Antibody Fv design against a DUF1922 domain-containing protein

The target is a DUF1922 domain-containing protein from a Candidatus Bathyarchaeota archaeon, and the sequence shown may be just one domain of it. Its site spans several strands, their neighbouring loops and a helical stretch near the C-terminus.

Target sequence: MFELASFYDVVCPHCGRIYKWCKYDLPIDKCENCGNKLAHEEDGELVWKEDVLVFGVWSNSAQVREVSERIRRKFEHKED

Starting antibody Fv: VH: EVQLQQSGPELVKPGASVKISCKASGYTRKYYFMNWMKQSPEKSLEWIGEIEMEDGETTDNQKFKAKATLTVDKSSSTAYMQLKSLTSEDSAVYYCARHPLEYWGQGTSVTVSS VL: DIVLTQSPASLAVSLGQRATISCRASESLEDDGINYLQWYQQKPGQPPKVLIYAGSKLVSGVPARFSGSGSGTDFSLNIHPVEEDDIAMYFCQQGVNLTATFGGGTKLEIK

Predicted complex (target, then binder):
Amino acid sequence: MFELASFYDVVCPHCGRIYKWCKYDLPIDKCENCGNKLAHEEDGELVWKEDVLVFGVWSNSAQVREVSERIRRKFEHKED
Amino acid sequence: EVQLQQSGPELVKPGASVKISCKASGYTRKYYFMNWMKQSPEKSLEWIGEIEMEDGETTDNQKFKAKATLTVDKSSSTAYMQLKSLTSEDSAVYYCARHPLEYWGQGTSVTVSS
Amino acid sequence: DIVLTQSPASLAVSLGQRATISCRASESLEDDGINYLQWYQQKPGQPPKVLIYAGSKLVSGVPARFSGSGSGTDFSLNIHPVEEDDIAMYFCQQGVNLTATFGGGTKLEIK
């Protein structure tokens, strides 16, 4: 599978934290906001977990923020 | 390999509805979006809307909100677009396309005959 | 909605020469240092194929004779040298807001 772009925006599926300008082949291991894993090891290489949302830079920038907000609201509502 | 397979051509009468499918294969991410575009003869592409394949939430172009309804069957990785109250203005080729690595389906021709 | 105005609507260029296609946006396509402007090529009977993203970045596998330039509201696609395989429609597309929009298209022909 060929990558179409060199950089991506990534949204943590657990808390909605946005990471701008990520490289597809250099995953972030853990979300700095919530501590959950964003990557796992496959065949000796670190890869993005399948539940991590990855937006190409031609993706809608407002969409990235909207998705982040939606996840953030769910995260904040998980308080006991 | 990511592939998007759309349903076949539709010949329909004015006032009818049609439901177009777009089946995704070869994609493993939990969250991804399916976009829908309309291309009329000699017109530019128009974005209809998008649907998040995991939770079914949509973002719709206001122009198409009354015309098109987007749904998803997560278990089969299939997105659907239903077009209602068809007129000759709805005759077009309709495409699905996936984010973030923008793969396009082959297109579905809809012809509304009067 | 952001309106994208392409010019010219059609263009005839001799083989080996330069083709230049313009896309002007009704408002800035820049957000957080990124220009959310793509260029697509579409041949008859086929879906569009992305050539350029972020205004100027070449998609992997696209020939280097394609290039994009510009920022903010004014963008250009250049093809140099033009080859027979480049006969197609070309569209710009913006992704800076929720309602994605496309330019009206430019038909490239060989003189």

Binder residues carry H: for the heavy chain or L: for the light chain, and target residues have no prefix. Numbering is sequential along each chain. However plausible, all structures and binding effects here are computed, not measured. Each round edits the baseline, the best design so far.

Round 1 changes H:tyrosine 103 to lysine in CDR-H3, which is predicted to be tolerated, without gain. The tyrosine hydrogen-bonds to the backbone of Phe2, whereas the lysine finds no lasting partner. That bond appears to contribute little, and the baseline stands.

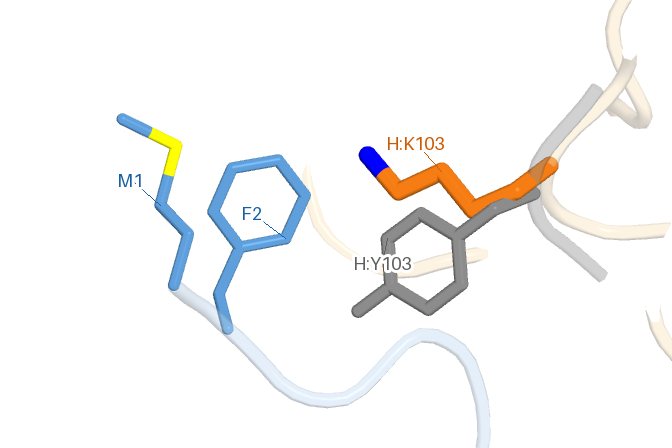
H:tyrosine 103 to lysine near Met1 and Phe2, with the old side chain gray, the new one orange and target residues blue. Only one of the repeated predictions is pictured each time, with dashes for its possible hydrogen bonds; some don't hold up in repeat predictions, and the text doesn't count them.

Round 2 combines L:aspartate 31 to threonine, L:valine 59 to glutamine and L:glycine 95 to alanine. The variant is predicted to bind more weakly and is dropped. In the baseline, L:Asp31 hydrogen-bonds to Ser61 and pairs with Arg65, L:Val59 rests on Leu4, and L:Gly95 skims the Trp58 to Ser61 stretch. Losing the salt bridge could matter, but the new complex is too uncertain to show a cause.

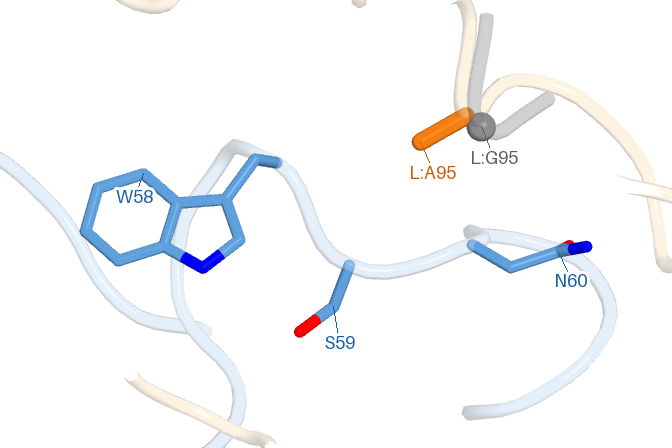
L:glycine 95 to alanine beside Trp58, Ser59 and Asn60.

Round 3 takes framework L:tyrosine 53 to phenylalanine. Predicted binding is about the same, so the baseline stays. The tyrosine lies against Ala5 and Val57 and hydrogen-bonds to the Ser6 backbone. Its hydroxyl may be dispensable, although the variant cannot be placed reliably on the target.

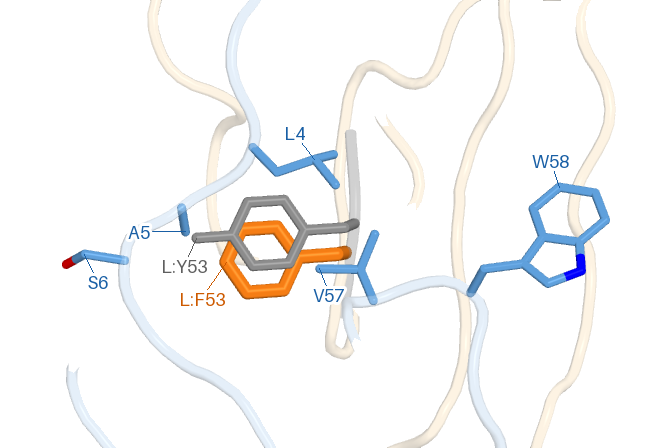
L:tyrosine 53 to phenylalanine among Ala5, Ser6, Val57 and Trp58.

Round 4 brings H:proline 100 to phenylalanine, L:isoleucine 34 to leucine and L:valine 59 to glycine. The set is predicted to be neutral and is not kept. H:Phe100 adds Tyr8 to the proline's contacts with Val54 and Phe55, and L:Leu34 reaches Val57 as well as Trp21. L:Gly59 all but loses Leu4. Gains and losses may cancel, or each may be small.

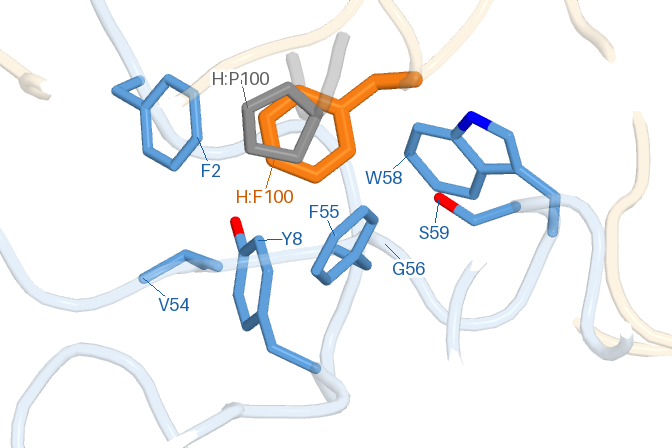
H:proline 100 to phenylalanine near Tyr8, Val54 and Phe55.

Round 5 changes H:arginine 29 to tyrosine, L:tyrosine 36 to threonine and L:valine 96 to leucine. By the model, this design is less likely to bind, and it is set aside. The original H:Arg29 hydrogen-bonds to Tyr24 and the Lys49 backbone, L:Tyr36 covers Val57 through Ser59, and the L:Val96 backbone bonds to Ser61. A short threonine probably cannot cover what the ring does, but no dependable structure emerges to separate the edits.

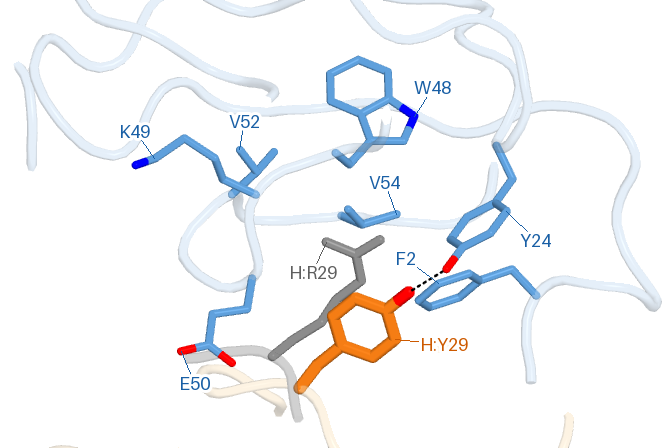
H:arginine 29 to tyrosine near Tyr24, Lys49 and Glu50.

Round 6 pairs H:histidine 99 to asparagine with L:aspartate 32 to glutamate. The pair is predicted to bind more tightly and becomes the baseline. In CDR-H3, where histidine only brushes Trp58 and Ser59, the compact asparagine hydrogen-bonds to the Gly56 backbone and sits against Trp58. In CDR-L1, the longer acid trades contact with Lys20 for a salt bridge to Arg65. Either polar link could account for the gain.

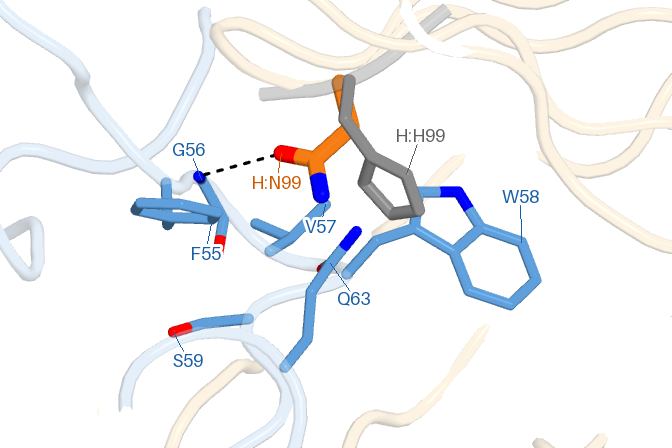
H:histidine 99 to asparagine beside Gly56, Trp58 and Ser59.

Round 7 changes H:tyrosine 103 to arginine, leaving predicted binding essentially level and the baseline in place. The tyrosine now only grazes Leu4, and the arginine holds no persistent contact. As with lysine, the position seems peripheral.

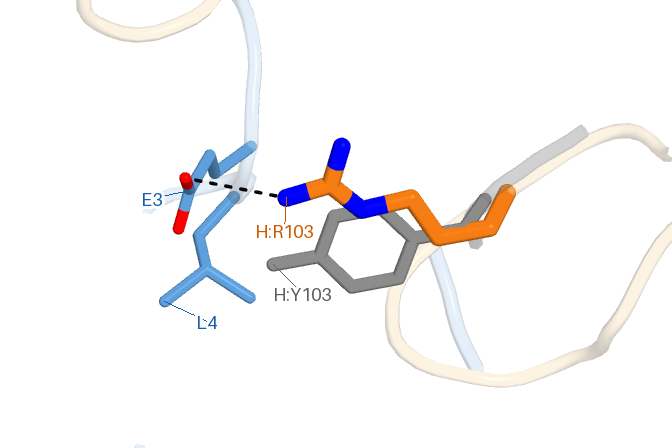
H:tyrosine 103 to arginine near Glu3 and Leu4.

Round 8 takes H:tyrosine 31 to arginine in CDR-H1. This edit is predicted to be advantageous and is carried forward. Both side chains lie against Asp51 and Leu53, so the contacts alone do not explain it. A positive charge plausibly suits the acidic loop of Glu50 and Asp51, though no salt bridge appears.

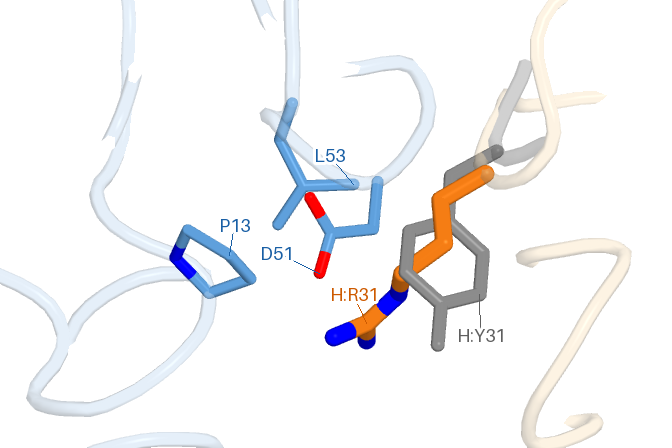
H:tyrosine 31 to arginine beside Pro13, Asp51 and Leu53.

Round 9 combines H:tyrosine 27 to serine, L:tyrosine 36 to phenylalanine and L:tyrosine 53 to phenylalanine. Together they are predicted to be damaging and are discarded. H:27 has no stable contact either way. L:Phe36 loses the hydrogen bond to Lys20 and shifts from Ser59 and Asn60 to Trp58 and Ser61. L:Phe53 leaves Ala5, Ser6 and Val57 for Trp58. Since that edit was neutral alone on an earlier baseline, the L:36 hydroxyl is the likelier, though unproven, loss.

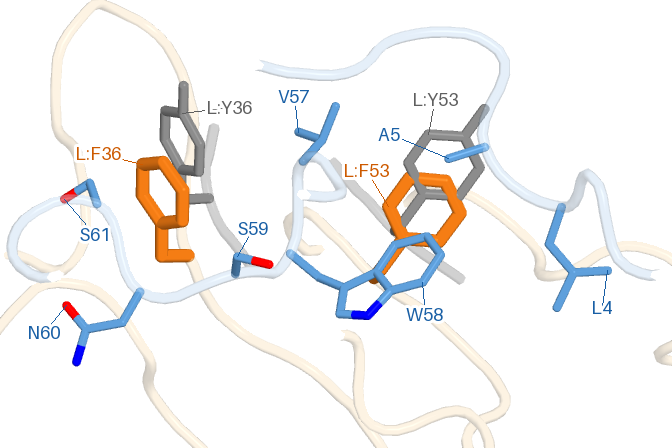
L:tyrosine 36 to phenylalanine and L:tyrosine 53 to phenylalanine, with Ala5 and Val57 through Ser61.

Round 10 changes H:leucine 101 to histidine. The model rates the result more likely to bind, and it becomes the baseline. Leucine makes only glancing contact with Glu3, Leu4 and Tyr8, while histidine settles against Phe2 and Tyr24. Its flat ring may fit these aromatic neighbours better than a branched chain does.

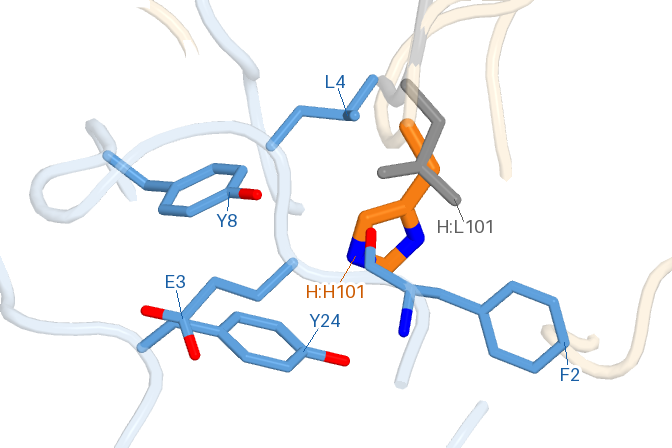
H:leucine 101 to histidine among Phe2, Leu4, Tyr8 and Tyr24.

Round 11 joins L:tyrosine 36 to aspartate with L:alanine 100 to valine. The design is predicted to bind far more weakly and is dropped. L:Tyr36 hydrogen-bonds to Asp9 and Lys20 and rests on Ser59 and Ser61, but the aspartate bonds only to Ser61. L:Val100 presses closer to Asn60, and elsewhere H:Trp104 loses Trp58 and L:Ala54 loses Trp21. The tyrosine's reach seems hard to replace, though the valine may share responsibility.

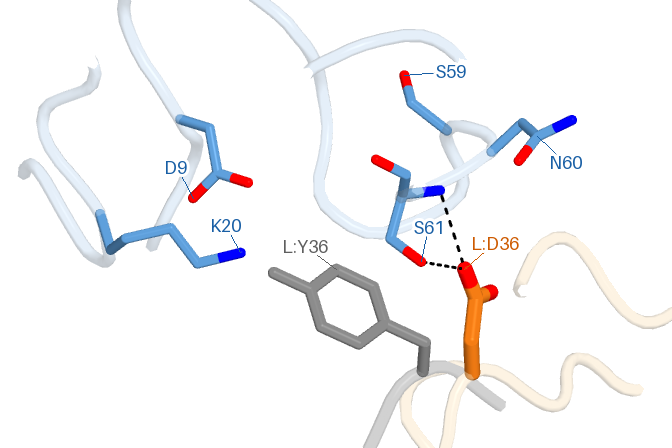
L:tyrosine 36 to aspartate near Asp9, Lys20, Ser59 and Ser61.

Round 12 takes L:leucine 98 to histidine in CDR-L3, an edit predicted to be damaging and not kept. Leucine lies along Ala62, Gln63 and Glu66 on the target helix. Histidine gives up this packing, leaving a backbone hydrogen bond to Asn60. The helix surface here appears to prefer an aliphatic partner.

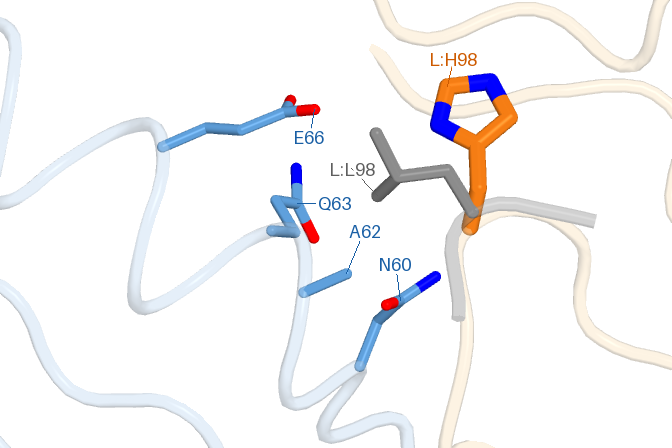
L:leucine 98 to histidine beside Asn60, Ala62, Gln63 and Glu66.

Round 13 combines H:glutamate 50 to valine, H:threonine 59 to isoleucine and L:valine 96 to serine. Tighter binding is predicted, and all three enter the baseline. H:Val50 gives up a hydrogen bond to Gln63. H:Ile59 loses one to Arg70 but lies against Gln63 as well as Glu66. Nearby, H:Trp47 meets Gln63 and H:Glu57 gains a salt bridge with Arg70. L:96 stays in faint contact with Asn60 through Ala62. Nonpolar cover may suit this helix face, but no edit is isolated.

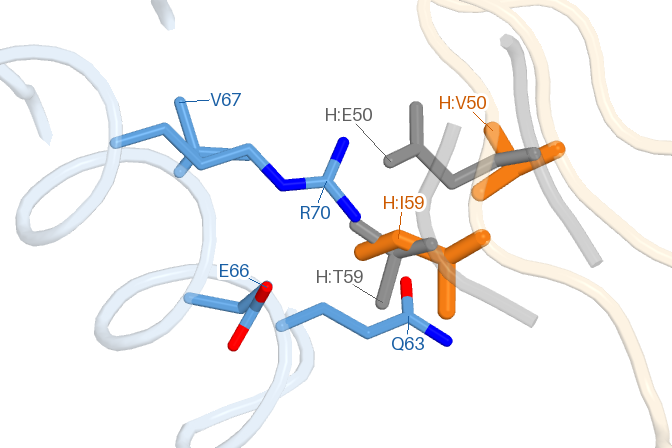
H:threonine 59 to isoleucine and H:glutamate 50 to valine against Gln63, Glu66, Val67 and Arg70.

Round 14 changes L:aspartate 31 to glutamate. This is predicted to be tolerated but no better, and the aspartate stays. Aspartate pairs with both Lys20 and Arg65, whereas glutamate keeps Arg65 and hydrogen-bonds to Ser61. Either acid seems to serve this basic patch.

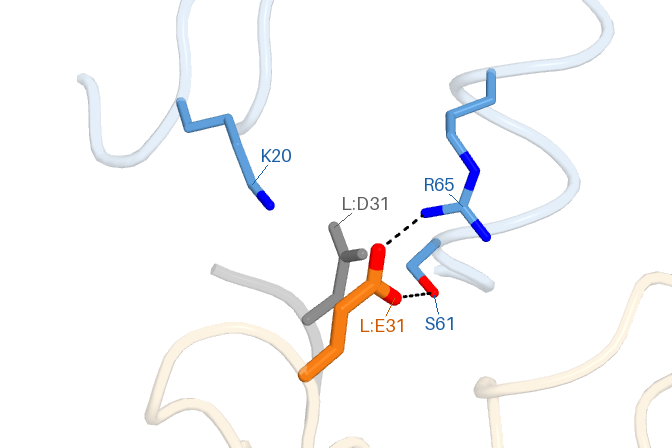
L:aspartate 31 to glutamate among Lys20, Ser61 and Arg65.

Round 15 takes L:glutamine 94 to methionine, with no appreciable predicted effect, so the baseline holds. Glutamine scarcely reaches Asn60 and methionine makes no regular contact, suggesting this side chain matters little to the interface.

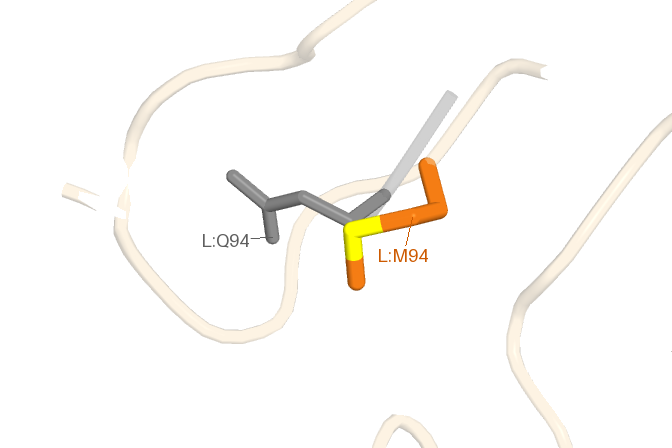
L:glutamine 94 to methionine, with no target residue close enough to draw.

Round 16 changes L:glutamate 32 to glutamine. The variant is predicted to bind about as tightly and is not adopted. Both residues rest against Lys20, and the glutamate's earlier bridge to Arg65 is absent in this baseline. The charge therefore looks unnecessary here.

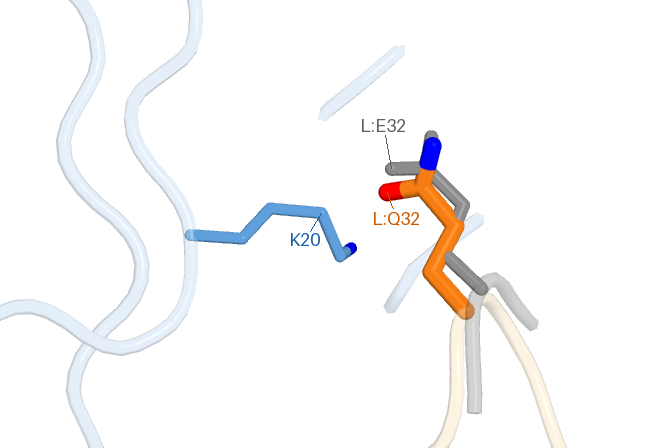
L:glutamate 32 to glutamine beside Lys20.

Round 17 combines H:arginine 31 to tyrosine, L:asparagine 97 to aspartate and L:leucine 98 to phenylalanine. By the model, the design is much less likely to bind, and the baseline is retained. H:Tyr31 still meets Asp51 and Leu53 but lacks the backbone bond to Glu50. L:Asp97 keeps its backbone bond to Asn60, while L:Phe98 holds Ala62 and Glu66 but loses Gln63. Undoing round 8 and replacing the leucine probably both contribute, though their shares are unknown.

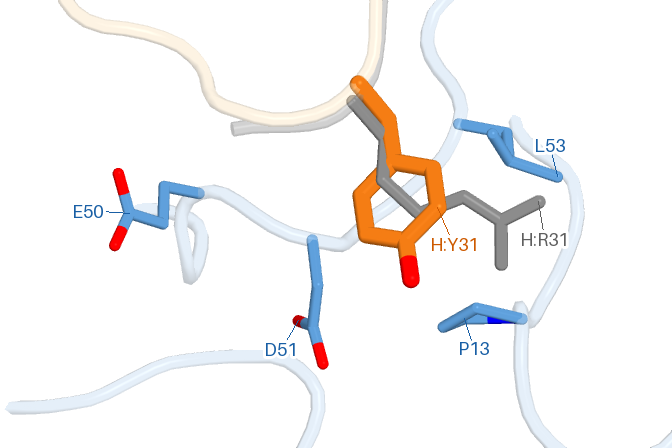
H:arginine 31 to tyrosine near Pro13, Glu50, Asp51 and Leu53.

The best design carries the edits of rounds 6, 8, 10 and 13. It is predicted to bind far more tightly than the start, with a confidently modelled interface.

Final antibody Fv: VH: EVQLQQSGPELVKPGASVKISCKASGYTRKRYFMNWMKQSPEKSLEWIGVIEMEDGETIDNQKFKAKATLTVDKSSSTAYMQLKSLTSEDSAVYYCARNPHEYWGQGTSVTVSS VL: DIVLTQSPASLAVSLGQRATISCRASESLEDEGINYLQWYQQKPGQPPKVLIYAGSKLVSGVPARFSGSGSGTDFSLNIHPVEEDDIAMYFCQQGSNLTATFGGGTKLEIK

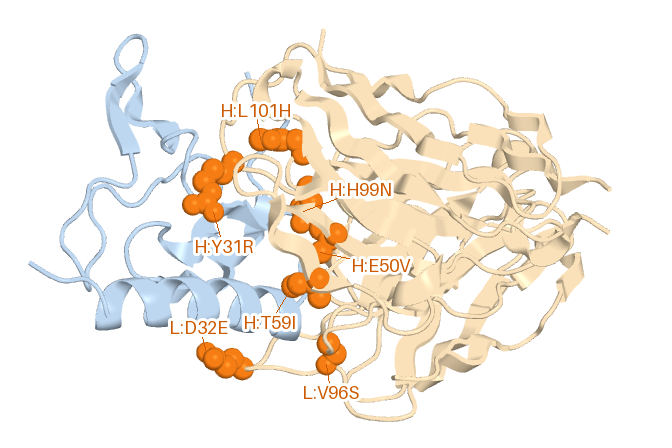
The final complex, with the target pale blue, the binder pale orange and side chains changed from the start as orange spheres.

The predictions favor a binder that encloses Trp58 with framework side chains such as H:Met37, H:Trp104, L:Tyr40 and L:Phe102, and places a compact hydrogen-bonding residue, H:Asn99, against the Gly56 backbone. They favor arginine at H:31, by the acidic loop, and histidine over leucine at H:101, although its aromatic contacts do not persist in the final model. Along the helix they favor aliphatic side chains, L:Leu98 and probably H:Ile59, with acids at L:31 and H:57 facing Arg65 and Arg70. L:36 appears to need tyrosine, whose ring and hydroxyl span Asp9, Lys20 and Ser59 through Ser61.

Every tested design that replaces L:Tyr36 or puts a ring at L:98 is predicted to bind more weakly, so those changes are best avoided. The substitutions tried at H:103 and L:94 bring no predicted gain.